A nanobody against an EthD domain-containing protein

The target is an EthD domain-containing protein from Gammaproteobacteria bacterium RIFCSPLOWO2_02_FULL_61_13.

Target sequence: MYRIRATYLPRAGMQFDLEYYFRVHVPLARQTTAGRLNIRSMEVESNAVLLTDATAKRAPCVLSLSFDSMEDVDAFRRLLLSQDVDALRADVSRYTNCDLEWTLSSVQEV

Starting nanobody, numbered sequentially: DVQLQASGGGSVQAGGSLRLSCVASQNIVRFPDMGWYRQVPGSQRERVALILGSLTDYAGSVEGRFTISRDNAKNSIYLQMNNLKPEDSAVYYCRAFNVRDYWGQGTQVTVSS

Here is the predicted structure of the unmutated complex.
């Protein structure tokens, strides 16, 4: 299993509108990927804080996509590059000023 | 917060070649996608080529003739343009995206018959 994560990086003066993200951006993302990708799961982690200090905020949002194969990962990478995600790109600044960091990982149960 | 400087334009006869460069003022590892767009006066900017890591995507009108590349160590992207046609004449803009679009000032390409 493979995982792609979009991590929104915390910053001074950060803004992240979670209500808009779930109401508008996530449905738009699901519509854009429907019938084009073979995604095992799509999950959001929100409002991360340090385990030892709940006042120490970390990433406001992490989108995680899981895939069964590298072929499915490569299809996502090609879609992310395409014109078909232009509406998604244009929508990001409506809910956040945080930079995105994209990562690819292998995932094993231990 | 990032500045993009495009260069390498000029005049060339049809069938000729040019190489465009775009240098960023910050580390381009920050930008998952970057690309080249072009604009003829009175028209919308059109996408020419995009790059995300090693993956590339081209407009159909330039596929097989143009090659985009990325050099993170030099904070640069490039556009190699071969077999140029008069219809390729435009101002070429580089673009970087993370949350927002960042645009270069453009470089003129003129292809004469």
């Amino acid at each position: 299993m493979y995982r792609i994560r979009a991590t929104y990086l915390p910053r001074a003066g950060m803004q992240f509108d979670l209500e808009y993200y779930f109401r508008v951006h996530v449905p738009l993302a699901r519509q854009t990927t429907a019938g084009r990708l073979n995604i095992r799961s799509m999950e959001v982690e929100s409002n991360a804080v340090l385990l030892t200090d709940a006042t120490a905020k970390r990433a406001p949002c992490v989108l995680s996509l899981s895939f069964d194969s590298m072929e499915d990962v490569d299809a996502f990478r090609r879609l992310l590059l395409s014109q078909d995600v232009d509406a998604l790109r244009a929508d990001v600044s409506r809910y956040t000023n945080c930079d995105l960091e994209w990562t690819l990982s292998s995932v094993q149960e231990v | 917060d990032v500045q993009l400087q495009a260069s390498g334009g000029g005049s060339v006869q049809a069938g000729g070649s040019l190489r465009l460069s775009c240098v960023a003022s910050q580390n381009i590892v920050r930008f998952p996608d970057m690309g080249w767009y072009r604009q003829v006066p009175g028209s919308q900017r059109e996408r020419v080529a995009l790059i995300l890591g090693s993956l590339t995507d081209y407009a159909g009108s330039v596929e097989g003739r143009f090659t985009i590349s990325r050099d993170n160590a030099k904070n640069s992207i490039y556009l190699q343009m071969n077999n140029l046609k008069p219809e390729d004449s435009a101002v070429y803009y580089c673009r970087a995206f993370n949350v927002r679009d960042y645009w270069g000032q453009g470089t003129q390409v003129t292809v004469s018959s």

All structures and effects on binding are a prediction model's estimates, and none has been measured.

The first design makes the substitution N98Q in the binder's CDR3, where Asn98 lies against the target's Asp99 and Leu100 and hydrogen-bonds to the Leu100 backbone. Predicted affinity is about the same. Glutamine keeps the hydrogen bond and the Asp99 contact, so the longer amide appears to be an adequate stand-in. The starting nanobody remains the current lead.

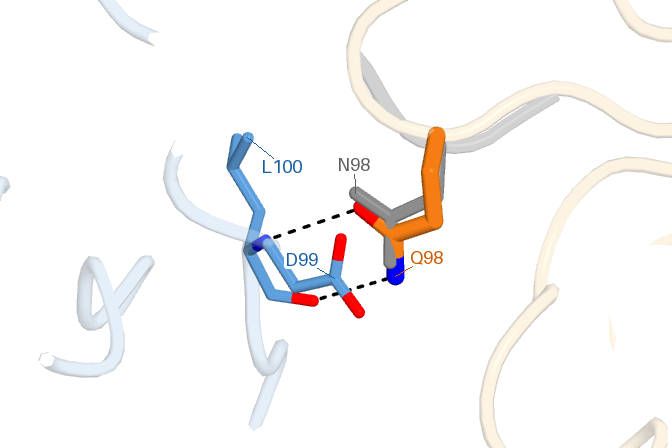
N98Q beside the target's Asp99 and Leu100, with the old side chain gray, the new one orange and target residues blue. The close-ups each come from a single predicted structure, whose polar contacts are dashed; the text follows the consensus of the predictions, so the two can differ.

I51V shortens a CDR2 residue that only grazes the target's Leu81. Computed binding holds steady. Valine grazes the same leucine, suggesting that the missing carbon contributes little.

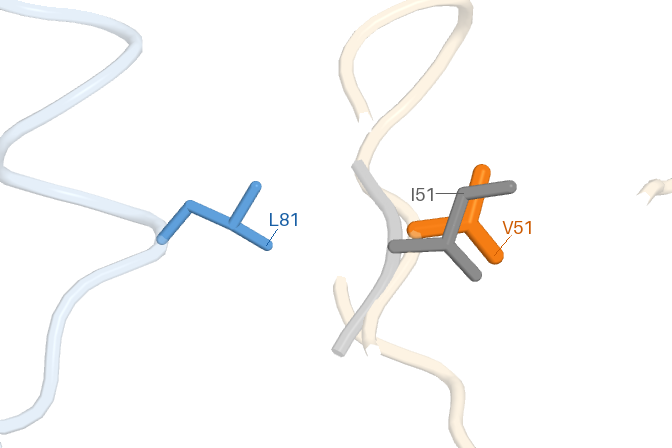
I51V with the target's Leu81.

N98A removes the amide from the CDR3 residue that hydrogen-bonds to the backbone of the target's Leu100. Predicted affinity falls sharply, and the model cannot place the nanobody with confidence. A methyl group can neither form hydrogen bonds nor reach as far as asparagine, which probably leaves this loop poorly anchored.

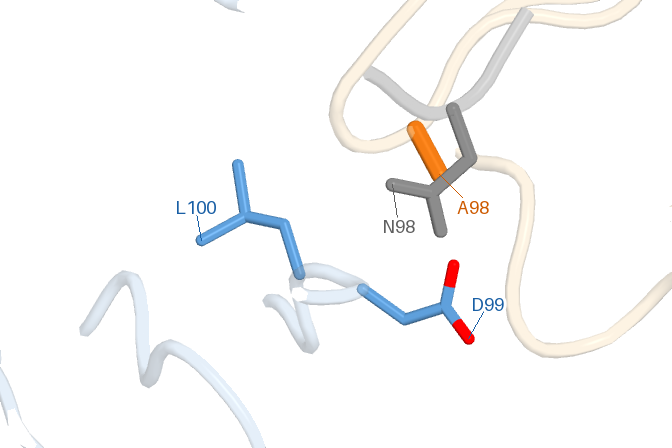
N98A with the target's Asp99 and Leu100.

The next design pairs D33I with N98G. Asp33, in CDR1, forms a salt bridge with the target's Arg89, while Asn98 holds the target's Asp99 and Leu100. By the score, the design is level with the current lead, which stays in place. Ile33 trades the salt bridge for nonpolar contact with the target's Leu80, and Gly98 only brushes Asp99. The binder's Val99 gains contact with target residues Thr96, Asn97 and Cys98, and its Arg95 is no longer close to the like-charged Arg89. Gains and losses may be cancelling.

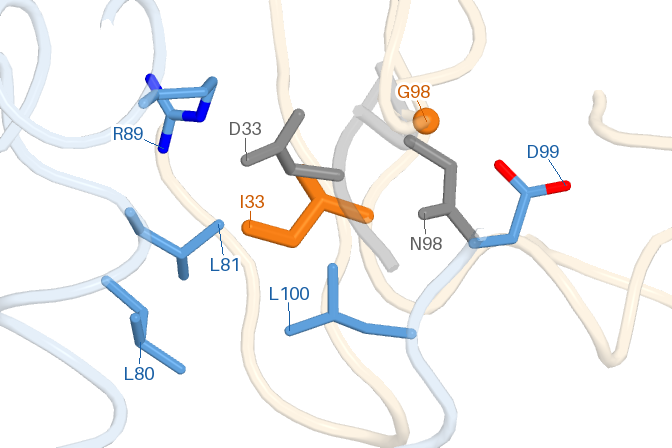
D33I and N98G with the target's Leu80, Leu81, Arg89, Asp99 and Leu100.

V99F puts an aromatic ring in CDR3, where Val99 rests against the target's Val92 and Ser93. The substitution is predicted to impair binding severely. No reliable complex emerges, plausibly because the ring is too large for the space between the loop and the target.

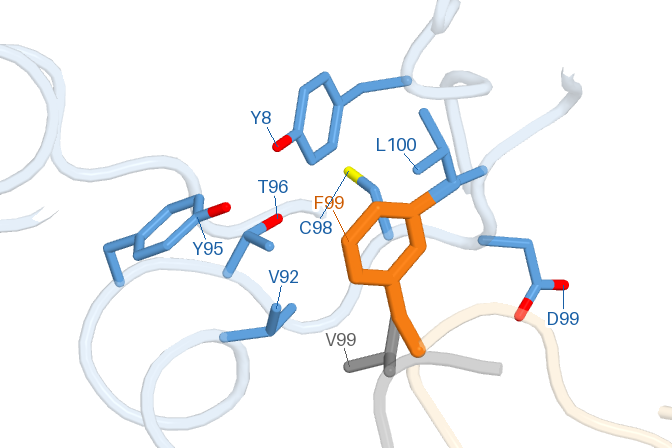
V99F among target residues including Val92, Tyr95, Thr96 and Leu100.

In CDR2, L55M replaces a leucine that lies along the target's helical residues Arg77, Arg78 and Leu81. Predicted affinity barely moves, and leucine is retained. Methionine meets the same residues, so either nonpolar side chain seems able to cover Leu81 and the hydrocarbon stems of the arginines.

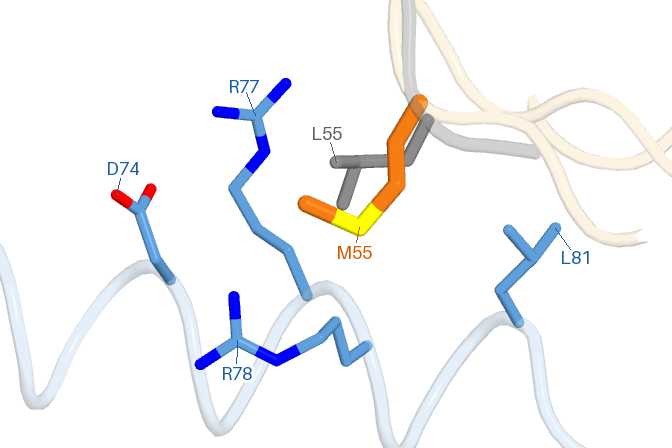
L55M with the target's Arg77, Arg78 and Leu81.

D57F changes another CDR2 residue, an aspartate in contact with the target's Leu81. This design is inferior by the score, and its docking is uncertain. Phenylalanine might seem a natural partner for leucine, but the binder's Leu50, Leu52 and Leu55 already gather there, and a ring may crowd them.

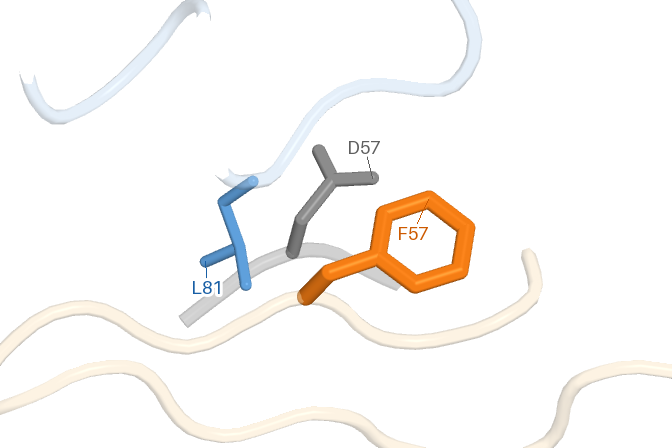
D57F with the target's Leu81.

N98G is now made alone, stripping away the side chain that lies against the target's Asp99 and Leu100. Computed binding goes down steeply, with no dependable binding arrangement. Like alanine, glycine lacks the amide that seems to secure this loop. Since the same substitution is tolerated alongside D33I, the isoleucine evidently compensates, perhaps through its contact with the target's Leu80.

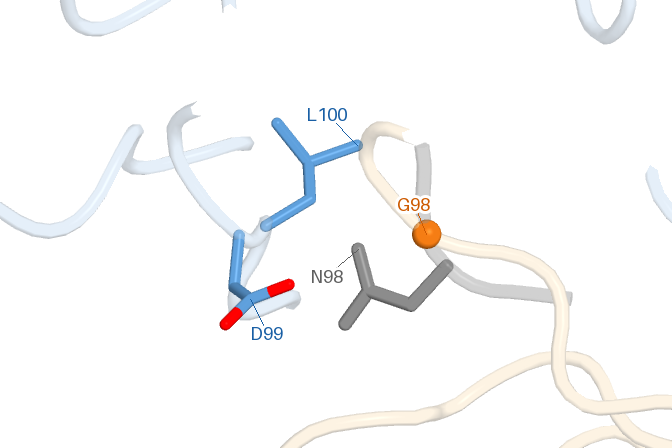
N98G with the target's Asp99 and Leu100.

R30E and R95K come together. Arg30, in CDR1, forms a salt bridge with the target's Asp99, and Arg95, in CDR3, sits near the target's Arg89. Predicted affinity decreases greatly, and the model finds no convincing fit. Glutamate would turn the attraction to Asp99 into repulsion, while lysine would preserve the positive charge near Arg89. The charge reversal is the likelier cause, though the two are not tested separately.

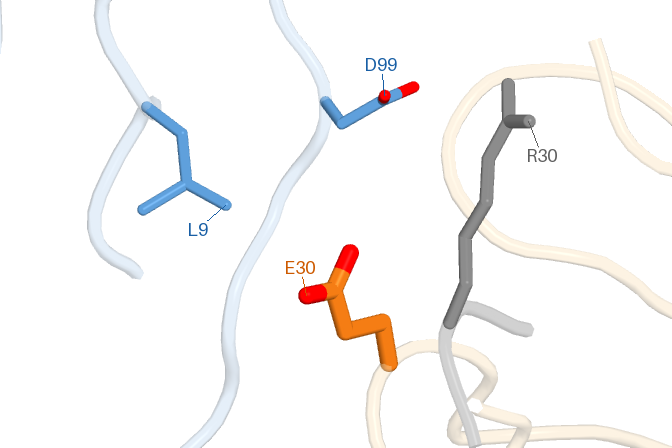
R30E with the target's Leu9 and Asp99.

Another design lengthens two side chains with D33E and V99L. Asp33 pairs with the target's Arg89, and Val99 touches the target's Val92 and Ser93. The result is far inferior by the score, and the nanobody's position becomes unclear. Both substitutions preserve chemical character, which points to a problem of size or shape, but this design alone cannot say at which site.

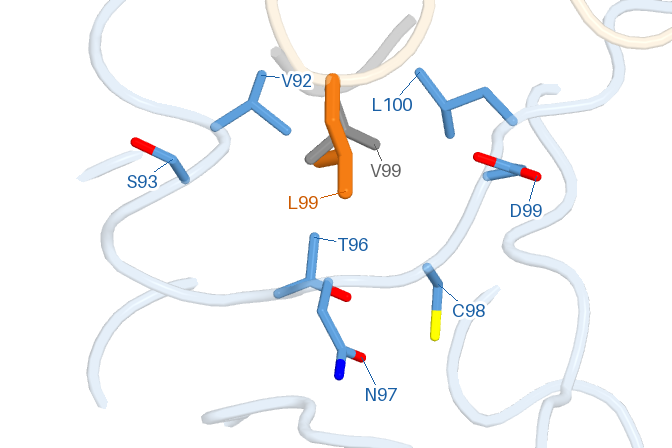
V99L with target residues including Val92, Ser93, Thr96 and Leu100.

V99L by itself adds one carbon to the residue facing the target's Val92 and Ser93. Again predicted affinity falls a long way, without a trustworthy model of the complex. Leucine is therefore enough to account for the previous result, and the effect of D33E remains unknown. Together with phenylalanine, it suggests that position 99 has little room for anything larger than valine.

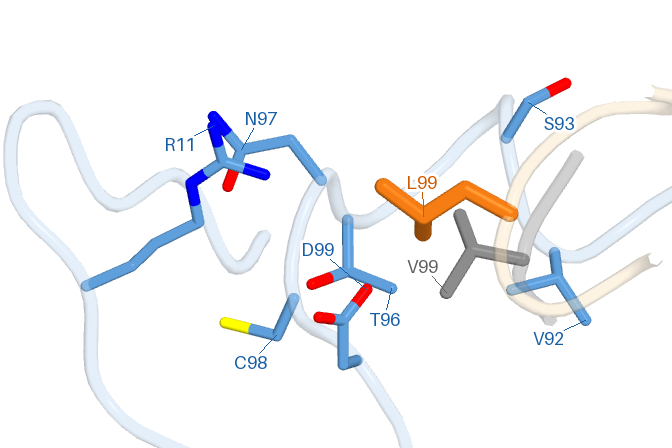
V99L with target residues including Arg11, Val92, Ser93 and Thr96.

R30N removes the binder's charged partner for the target's Asp99, and the accompanying T56D adds a negative charge to a CDR2 residue that lightly touches the target's Leu81. The pair is predicted to impair binding heavily, and no clear docking is found. Losing the salt bridge would fit the earlier design with R30E, but a carboxylate beside a nonpolar patch could also be costly.

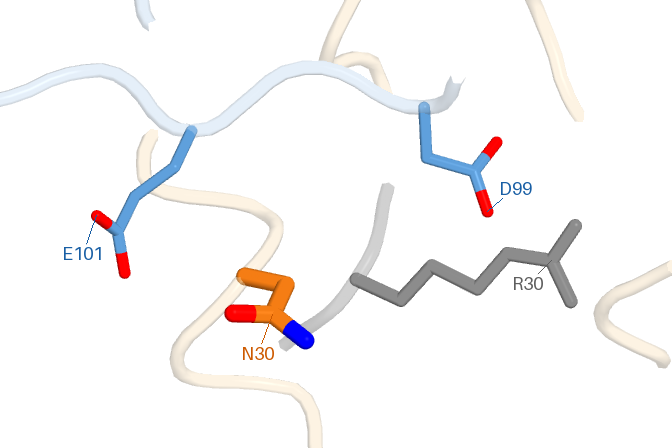
R30N with the target's Asp99 and Glu101.

P32L replaces the CDR1 proline that sits against the target's Trp102. Predicted affinity rises, and this design becomes the current lead. Leu32 keeps the tryptophan contact, while the binder's framework Arg47 gains a salt bridge with the target's Asp86 and a hydrogen bond to the backbone of Leu81. Leucine offers a larger nonpolar surface and a freer backbone than proline, which may let the whole nanobody settle more closely.

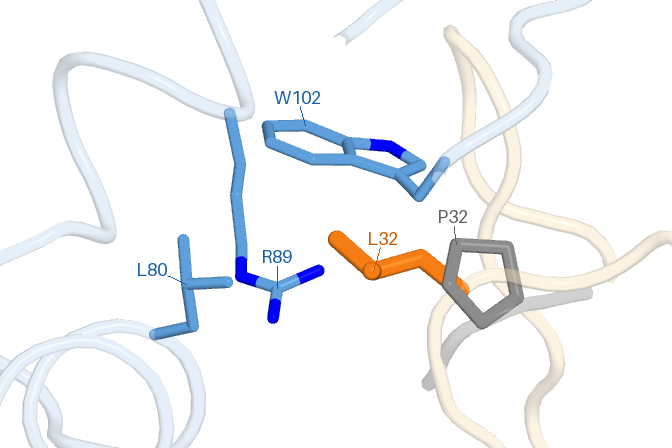
P32L with the target's Leu80, Arg89 and Trp102.

On this new background, S54R enlarges a CDR2 serine that just reaches the target's Arg77. Computed binding goes down, so serine stays. Arg54 finds no lasting partner, and the binder's Arg47 loses its contacts with the target's Gln83 and Asp86. A positive charge is probably unwelcome near the target's Arg77 and Arg78, and may nudge the nanobody aside.

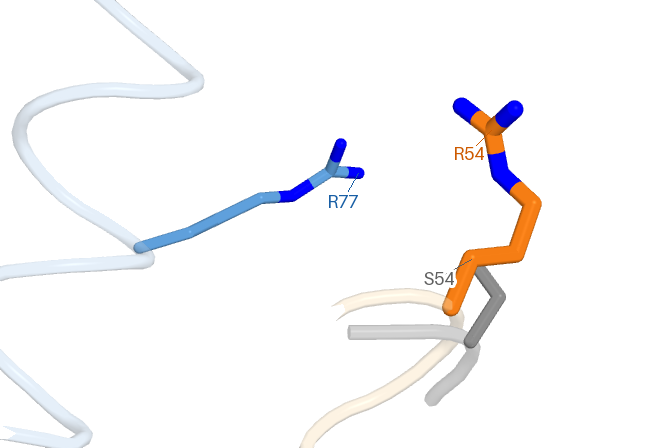
S54R with the target's Arg77.

D33V and V99G are next applied together. In the current lead, Asp33 touches the target's Leu81 as well as pairing with Arg89, and Val99 contacts the target's Val92, Thr96, Asp99 and Leu100. The design is superior by the score and takes over as the current lead. Both new residues touch the target only lightly, but their neighbors gain. The binder's Leu32 reaches the target's Leu80, its Arg100 meets the target's Asn97, and its Asn98 forms a backbone-to-backbone hydrogen bond with the target's Leu100. Glycine may let CDR3 draw closer, and valine may suit the nearby leucines better than a carboxylate does. Neither can be credited alone.

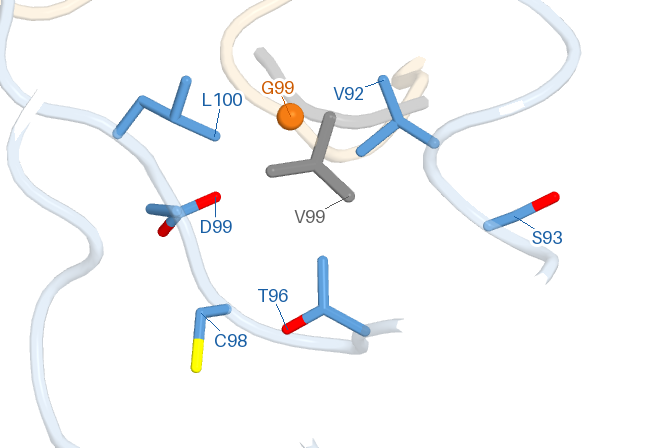
V99G with target residues including Val92, Cys98 and Leu100.

R95V removes the CDR3 arginine that lies near the target's Arg89. Predicted affinity increases, and the substitution is kept. Val95 has no persistent contact with the target, but the binder's Val33 now sits firmly against the target's Leu81, while its Arg47 loses touch with Gln83. Relief of repulsion is the likely reason, especially as Asp33 is no longer there to offset the two positive charges.

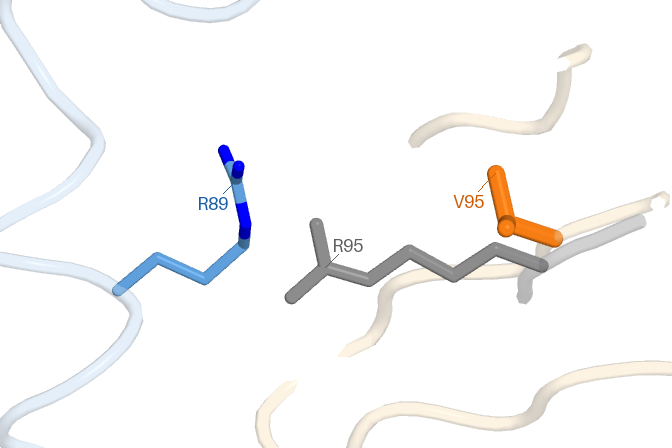
R95V with the target's Arg89.

This design, carrying P32L, D33V, R95V and V99G, is the best overall. Its predicted affinity is far above that of the starting nanobody, and its interface is modelled with confidence.

Final sequence: DVQLQASGGGSVQAGGSLRLSCVASQNIVRFLVMGWYRQVPGSQRERVALILGSLTDYAGSVEGRFTISRDNAKNSIYLQMNNLKPEDSAVYYCVAFNGRDYWGQGTQVTVSS

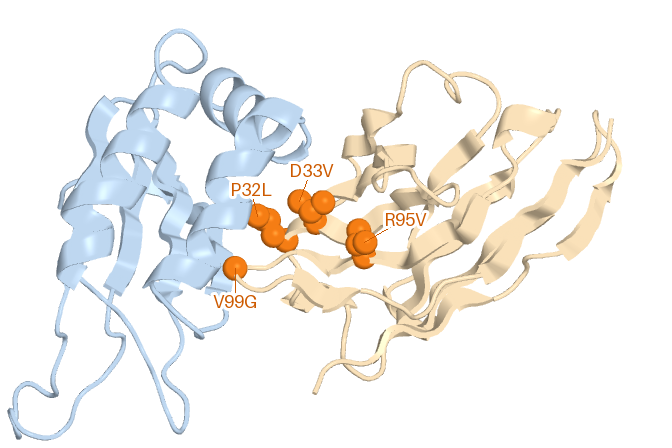
The final complex, with the target pale blue, the binder pale orange and the side chains that differ from the start as orange spheres.

The predictions favor a binder that covers the target's Leu80, Leu81 and Trp102 with aliphatic side chains. Leu32 spans Leu80 and Trp102, while Val33, Leu50, Leu52 and Leu55 surround Leu81, with methionine an equal alternative at position 55. Asp57 borders this patch and is preferred to phenylalanine. The target's Arg89 is met by the binder's Phe97, and the salt bridge from position 33 proves dispensable in the models.

The other anchor is polar and lies along target residues 97 to 100. The predictions favor an amide at binder position 98, where asparagine hydrogen-bonds to the backbone of Leu100, followed by a small residue, glycine or valine, at position 99. In the final model, the binder's Arg100 lies against the target's Asn97 and Cys98, although close to the like-charged Arg11, and its Tyr102 hydrogen-bonds to the target's Asp99.

The predictions disfavor bulk at binder position 99, arginine at 54 or 95 near the target's own arginines, and loss of the amide at 98 without compensation. Keeping Arg30 is prudent, although it is only ever replaced alongside another substitution and its salt bridge is not among the final contacts.